The target was a 4-vinyl reductase 4VR domain-containing protein from a Thermoprotei archaeon.

Target sequence: MSFTLNDAKAMLSTAHEMFKSAGKAFLYYLGLGLGKRKAEEVAICTRIRDPLEYAVLWAQSMGWGEFAIRRSIGKVYVLARNLFECFREEAEEVSPEPRSQIFRGFLAGFLSRIWGKDVKVVEIKCTAKGDECCEFEITPS

Starting binder: MNKEKFKEFLKLLSKLIGGFKGEQRLKEDLQKAILEVAKSPEDQKESLKDLYEAYKVAEEFFNS

The predicted pose of the binder on its target:
Amino acid sequence: MSFTLNDAKAMLSTAHEMFKSAGKAFLYYLGLGLGKRKAEEVAICTRIRDPLEYAVLWAQSMGWGEFAIRRSIGKVYVLARNLFECFREEAEEVSPEPRSQIFRGFLAGFLSRIWGKDVKVVEIKCTAKGDECCEFEITPS
Amino acid sequence: MNKEKFKEFLKLLSKLIGGFKGEQRLKEDLQKAILEVAKSPEDQKESLKDLYEAYKVAEEFFNS
């Protein structure tokens, strides 16, 4: 049984209804834990040459979205289309803030576990805000 | 807090990650997330009751 956009809306709506102002933090920490656990599973079984590429390809295989990596001098970005957290229906008002918490946390958790250092992931563009695609800036500490 | 609605959330979360991983590990990740939020700034005090209930619902759901 596959995860649908309606599933995403129901799941995220419930988190925000139950946890109110804490909903974003809850979803972020949930993603962080999932990412660290996934990295632990992979590190046991295989040697990863490009951890970021692995993480986004896995998320894409799970149907979370469609991803591309953009690398520049000293900076790394992930672009996403159809990201499950950031879908906005045509009649829906734009969000004042970026929406991704689970995926953002997943990247941070996965990369931090593999790289052995804290990794900051910030959503700097978001389709829910009206941007053409979601974009995440990744900063190793 | 709506316990039945939260149980549906847990089912959807399992689908998000493929549904074939050990439920105990998903439970641990979920409960850790709840506890991390509970350590948050003081302005989250009114949410502590709901966080505790969510923790208990998750415990019951994954142990049933």

All structures and binding outcomes here were predicted by a model, not measured.

## Candidate 1: F6V, K15N, E36Q

In the starting binder, the first template, Phe6 lay against the target's Met18 and Phe19. Lys15 touched the target's Met1 and Phe3 and formed a salt bridge with its Asp7, while Glu36 rested on its Tyr29.

Computed binding went down. Gln36 kept its contact, but Val6 only grazed Met18, and neutral Asn15 could not replace the salt bridge. Either loss may have mattered.

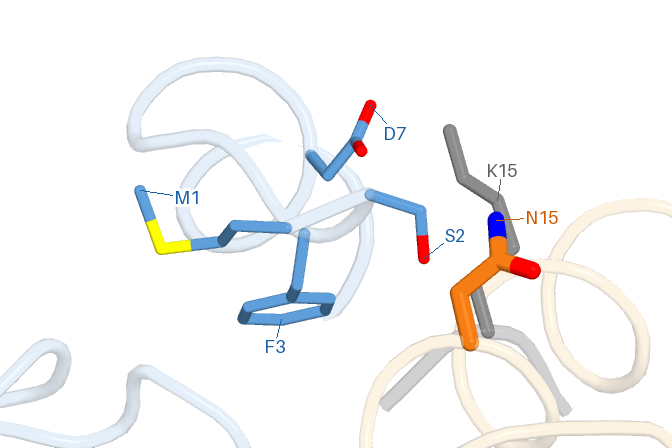
K15N near the target's Met1, Phe3 and Asp7, with the old side chain gray, the new one orange and target residues blue. Only one of the repeated predictions is pictured each time, with dashes for its possible hydrogen bonds; the text counts only contacts that most of the models share.

## Candidate 2: F6L, L16Y, I17V

Alongside Phe6, two more first-helix residues changed. Leu16 sat among the target's Phe3, Trp64, Phe84 and Ile102, and Ile17 touched its Leu34.

The candidate ranked worse. Leu6 lost the target's Phe19, though Val17 added its Trp64. Tyr16 hydrogen-bonded to the target's Asp7 but left Phe84 and Ile102, suggesting that its polar-tipped ring fitted the greasy pocket poorly.

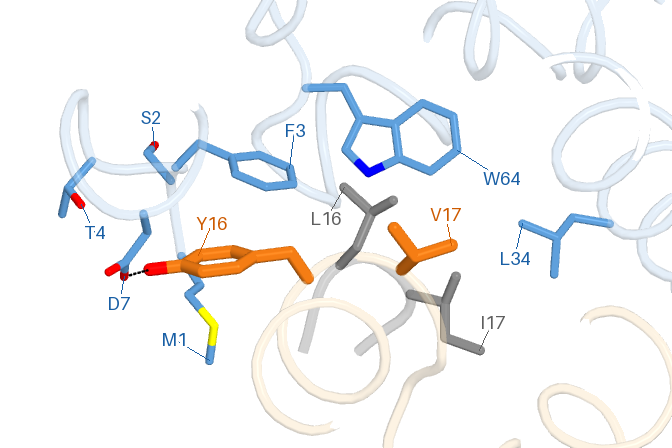
L16Y and I17V with the target's Phe3, Asp7, Leu34 and Trp64.

## Candidate 3: F9V, E36D, D50Y

The binder's Phe9 pressed against the target's Met11, Thr14 and Phe26. Glu36 met the target's Tyr29, and Asp50, in the third helix, brushed its Met18 and Phe19.

The predicted loss was large, and the model could not place the binder reliably. Shrinking Phe9 plausibly left a hydrophobic gap, although the other edits may have contributed.

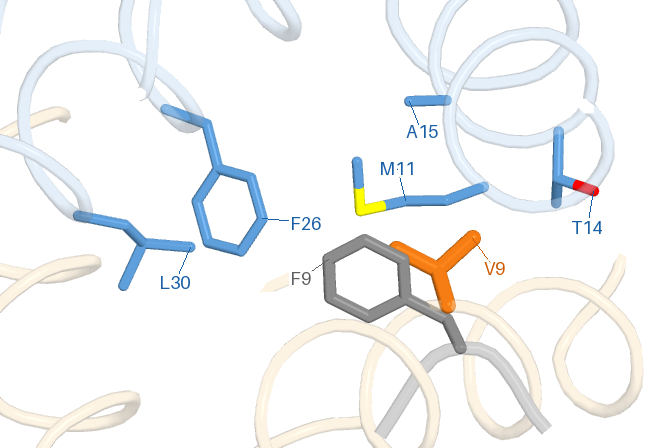
F9V with the target's Met11, Thr14 and Phe26.

## Candidate 4: L16E, E36I, S47A

Leu16 occupied the pocket by the target's Trp64, Glu36 leaned on its Tyr29, and Ser47 only skimmed its Phe19.

By the model, this binder was far less likely to bind, and its position was uncertain. Burying a charge is costly, which made Glu16 the leading suspect.

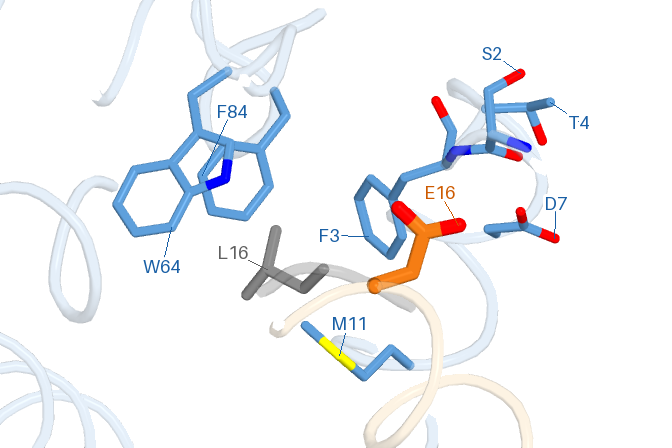
L16E, overlaid on the template's pose, near the target's Phe3, Trp64 and Phe84.

## Candidate 5: F9S, L12V, E36Y

Phe9 and Glu36 changed again, now with Leu12, which lay across the target's Asp7, Ala10 and Met11.

The calculation strongly disfavored the combination and gave no dependable complex. As in candidate 3, a small residue at position 9 probably left the target's Met11 and Phe26 poorly covered.

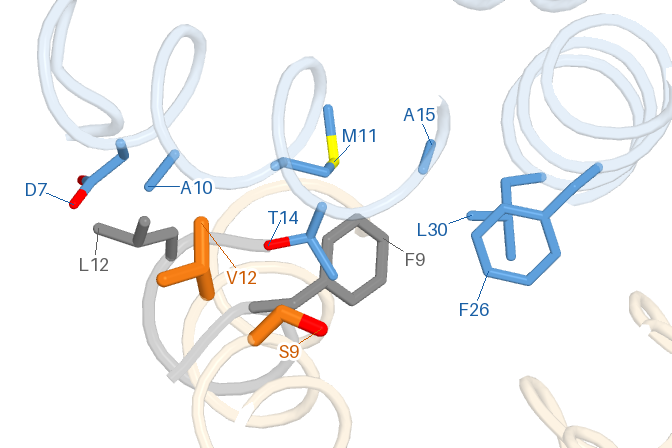
F9S and L12V with the target's Asp7, Ala10, Met11 and Phe26.

## Candidate 6: L12N, L16M, K21H

Leu12 lay by the target's Asp7, and Leu16 sat in its Trp64 pocket. Lys21, in the loop after the first helix, had no consistent partner.

Computed binding went up, and this became the template. Asn12 hydrogen-bonded to the backbone of the target's Asp7, and His21 reached its Arg37. Flexible, nonpolar Met16 preserved the pocket contacts and a backbone hydrogen bond to Trp64. Adding contacts while keeping the pocket filled may explain the gain.

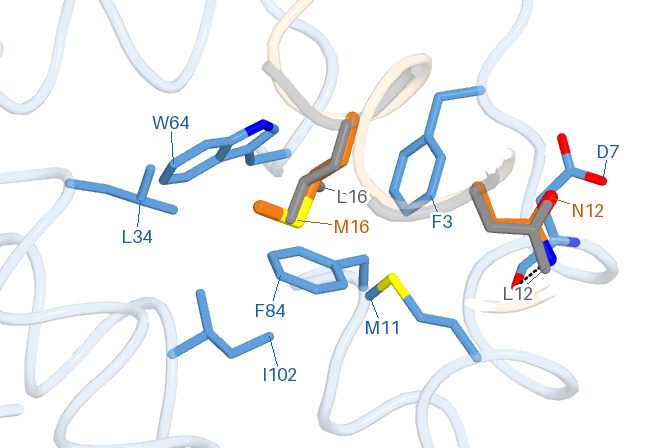
L16M and L12N with the target's Phe3, Asp7, Trp64, Phe84 and Ile102.

## Candidate 7: K5Y, L13R, D43W

The template's Lys5 formed a salt bridge with the target's Glu17. Leu13 touched the target's Leu30, and the loop residue Asp43 met its Ala22.

The candidate ranked far worse, with no trustworthy placement. Possible causes included removing Lys5's charge, putting arginine against a nonpolar surface and crowding the loop with tryptophan.

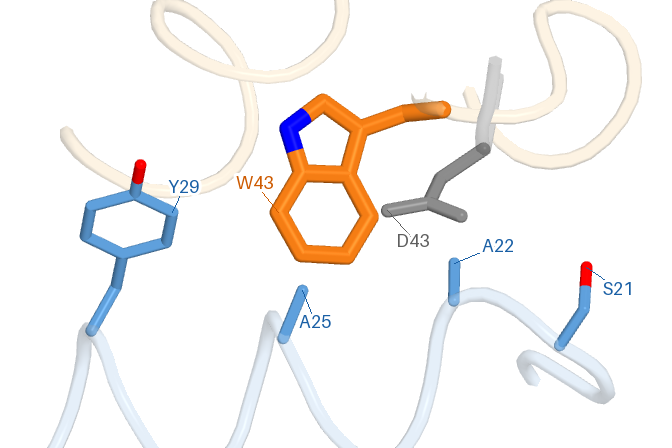
D43W, overlaid on the template's pose, near the target's Ser21, Ala22 and Ala25.

## Candidate 8: K5M, K15E, I17F

Lys5 and Lys15 paired with the target's Glu17 and Asp7, respectively, while Ile17 touched its Leu34.

The result was a predicted loss. Met5 lay along the target's Thr14, Glu17 and Met18, and Phe17 added its Trp64, but Glu15 disengaged. The hydrogen bonds from the binder's Asn12 and Met16 also vanished. Extra packing apparently could not repay the lost polar interactions.

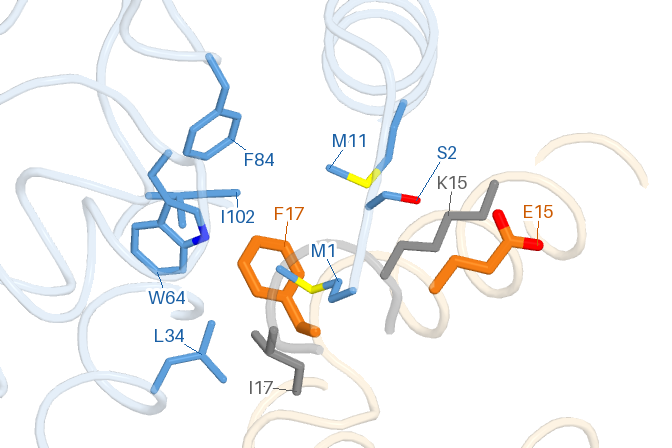
I17F and K15E with the target's Met1, Ser2, Leu34 and Trp64.

## Candidate 9: I17V, F20M, A33Q

Ile17 met the target's Leu34, and the loop's Phe20 rested on its Lys38 and Glu41. In the second helix, Ala33 nestled against the target's Phe26, Tyr29 and Leu30.

Computed binding fell sharply. Val17 kept its contact, Met20 shifted toward the target's Leu34 and Trp58, and Gln33 lost its Phe26. Glutamine may have been too bulky there, but the contacts did not explain so large a drop.

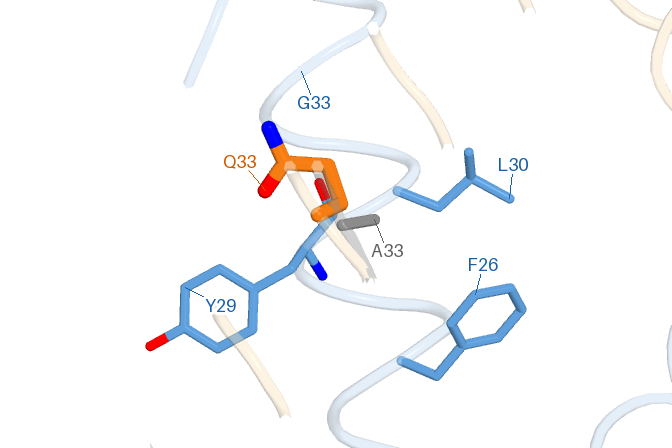
A33Q with the target's Phe26, Tyr29 and Leu30.

## Candidate 10: M16R, A33I, E36M

Met16 filled the target's Trp64 pocket, while Ala33 and Glu36 both touched its Tyr29.

This version was much less likely to bind, by the model, which found no convincing arrangement. Arginine probably suited the nonpolar pocket no better than glutamate had, and Ile33 may have added crowding.

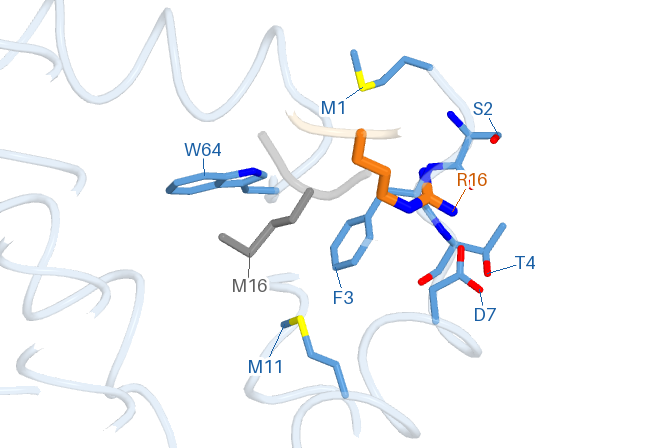
M16R, overlaid on the template's pose, near the target's Phe3, Met11 and Trp64.

## Candidate 11: F6K, I17L, F20Y

Phe6 covered the target's Met18 and Phe19, Ile17 its Leu34, and Phe20 its Lys38 and Glu41.

The calculation disfavored these edits. Leu17 held its contact, but neither Lys6 nor Tyr20 kept a steady partner, and the binder's Glu28 lost its salt bridge to the target's Arg37. Giving up aromatic packing was a likely cost.

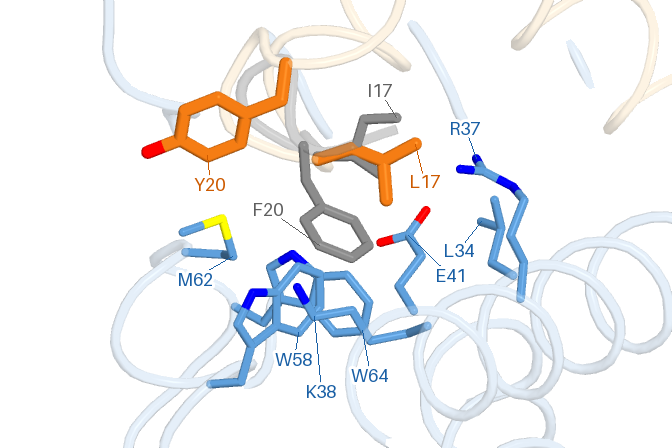
I17L and F20Y with the target's Leu34, Arg37, Lys38 and Glu41.

## Candidate 12: F20W, H21K, D29A

Phe20 lay on the target's Lys38 and Glu41. His21 touched the target's Arg37, with which Asp29 formed a salt bridge.

The candidate ranked worse. Trp20 retained only Lys38, Lys21 barely reached Glu41, and Ala29 met the target's Gly33. The contacts surrendered around Arg37 seemingly had no adequate replacement.

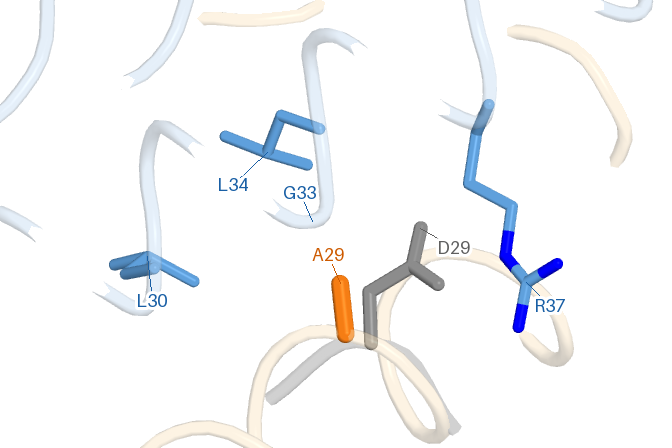
D29A with the target's Leu30, Gly33, Leu34 and Arg37.

## Candidate 13: R25I, D29A, K32L

All three edits fell in the second helix. Arg25 paired with the target's Glu41 but sat near its similarly charged Arg37. Asp29 paired with Arg37, and Lys32 had no lasting contact.

A predicted gain made this the new template. Ile25 packed against the target's Leu30, Leu34 and Arg37, Ala29 against its Phe26, Tyr29 and Leu30, and Leu32 against its Tyr29. Less repulsion and a more nonpolar face probably let the helix settle differently. D29A had also appeared in the preceding loss, so its value may have depended on its neighbors.

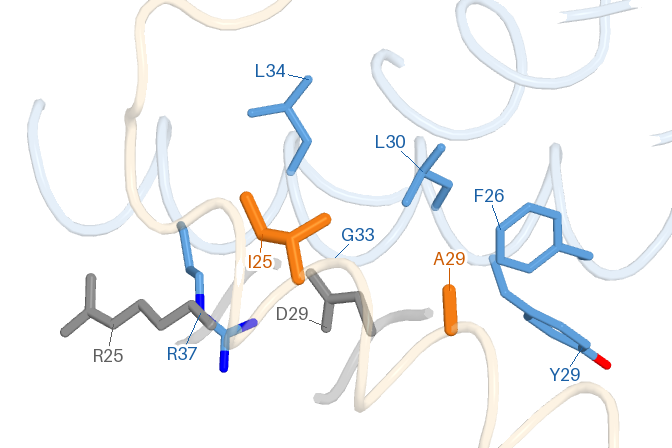
D29A and R25I, with the old binder overlaid on the new pose, near the target's Phe26, Tyr29, Leu30, Leu34 and Arg37.

## Candidate 14: L13F, Q24E, L26M

Leu13 now only brushed the target's Met11 and Leu30. Gln24 hydrogen-bonded to the target's Arg37, and Leu26 touched its Phe26.

The calculation favored this candidate, which became the template. Phe13, Met26 and the unchanged Phe9 all reached the target's Leu30, while Glu24 barely met Arg37. Fuller hydrophobic packing likely outweighed the lost hydrogen bond.

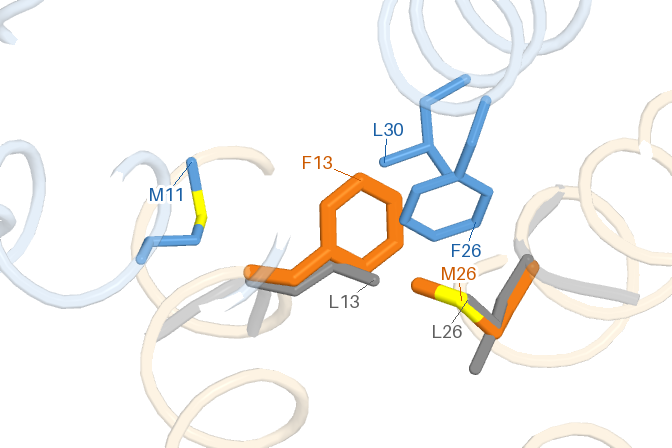
L26M and L13F with the target's Met11, Phe26 and Leu30.

## Candidate 15: M16E, I25R, A29E

Met16 sat in the target's Trp64 pocket, while Ile25 and Ala29 flanked its Leu30.

Computed binding dropped steeply, and the binder's placement became unreliable. Each edit put a charge on a largely nonpolar surface, so any of them could have been responsible.

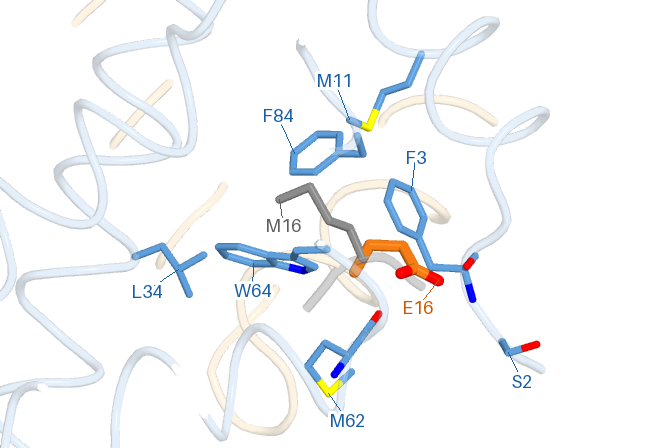
M16E, overlaid on the template's pose, near the target's Phe3, Met11, Trp64 and Phe84.

## Candidate 16: E24M, A29I, L32Q

Glu24 grazed the target's Arg37, Ala29 fitted against its Phe26, Tyr29 and Leu30, and Leu32 rested on Tyr29.

The candidate ranked far worse. Met24 packed against Arg37 and Ile29 kept alanine's partners, but Gln32 let go. The binder's Phe6, Phe9 and His21 also shed contacts, hinting that the bulkier Ile29 had nudged the helices out of place.

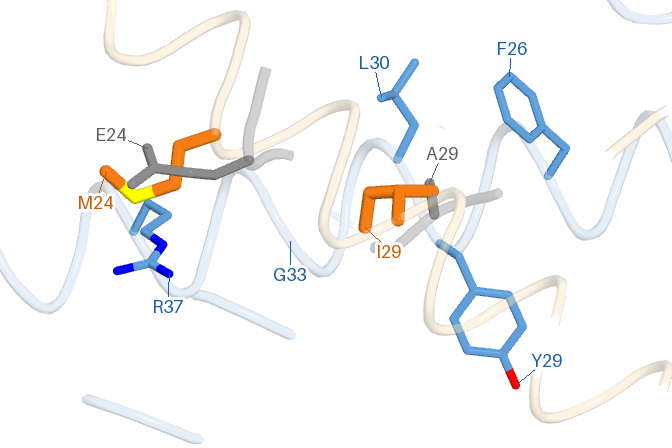
A29I and E24M with the target's Phe26, Tyr29, Leu30 and Arg37.

## Candidate 17: F9M, N12Y, A33Y

Phe9 spanned the target's Met11, Thr14, Phe26, Leu27 and Leu30. Asn12 touched the target's Asp7 and Met11, and Ala33 its Phe26.

The model judged this binder less likely to bind. Met9 lost the target's Leu27 and Leu30, while Tyr12 added its Ala10. Tyr33 hydrogen-bonded to the backbone of the target's Phe19, which the binder's Ser47 and Asp50 no longer touched. Its new contacts may simply have displaced existing ones.

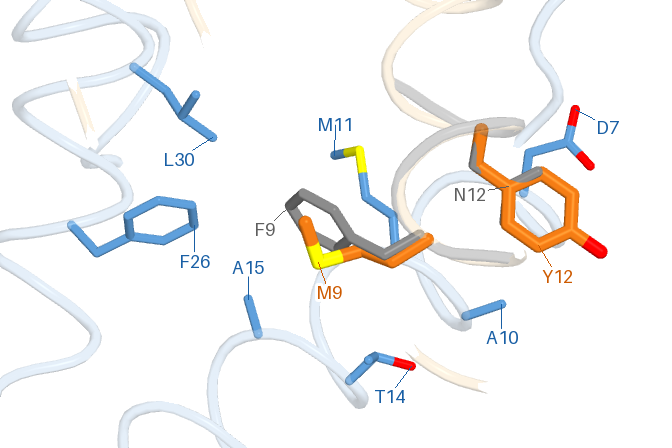
F9M and N12Y with the target's Asp7, Ala10, Met11, Phe26 and Leu30.

## What the predictions favored

Candidate 14 was the overall best, ranking far above the start with a confidently modelled interface. It carried L12N, L13F, L16M, K21H, Q24E, R25I, L26M, D29A and K32L.

Final binder: MNKEKFKEFLKNFSKMIGGFHGEEIMKEALQLAILEVAKSPEDQKESLKDLYEAYKVAEEFFNS

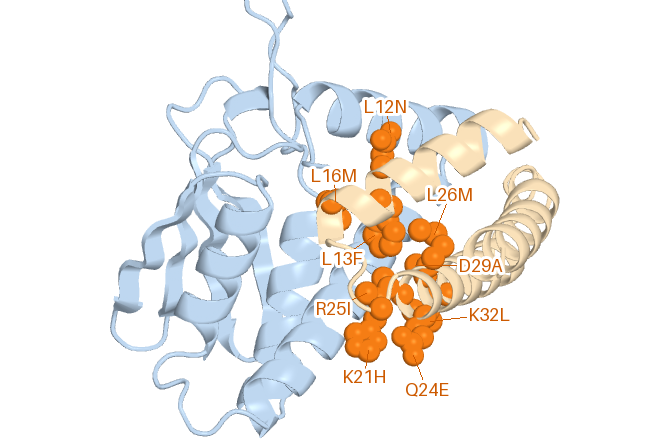
The final complex, with the target pale blue, the binder pale orange and side chains changed from the start as orange spheres.

Because edits came in groups, individual preferences remained inferences. The predictions favored a broad nonpolar face: binder Phe6 on the target's Met18 and Phe19, Phe9 and Phe13 around its Leu30, and methionine or leucine at position 16 in its Trp64 pocket. Binder Ile17 and Phe20 covered the target's Leu34. On the second helix, the model preferred nonpolar Ile25, Met26 and Leu32, with small alanines at 29 and 33 against the target's Phe26.

Charges suited the edges, where binder Lys5, Lys15 and Glu28 paired with the target's Glu17, Asp7 and Arg37, respectively. The predictions argued against giving up those lysines, shrinking Phe9, replacing Phe6 or Phe20, enlarging either alanine, or putting a charge at position 16.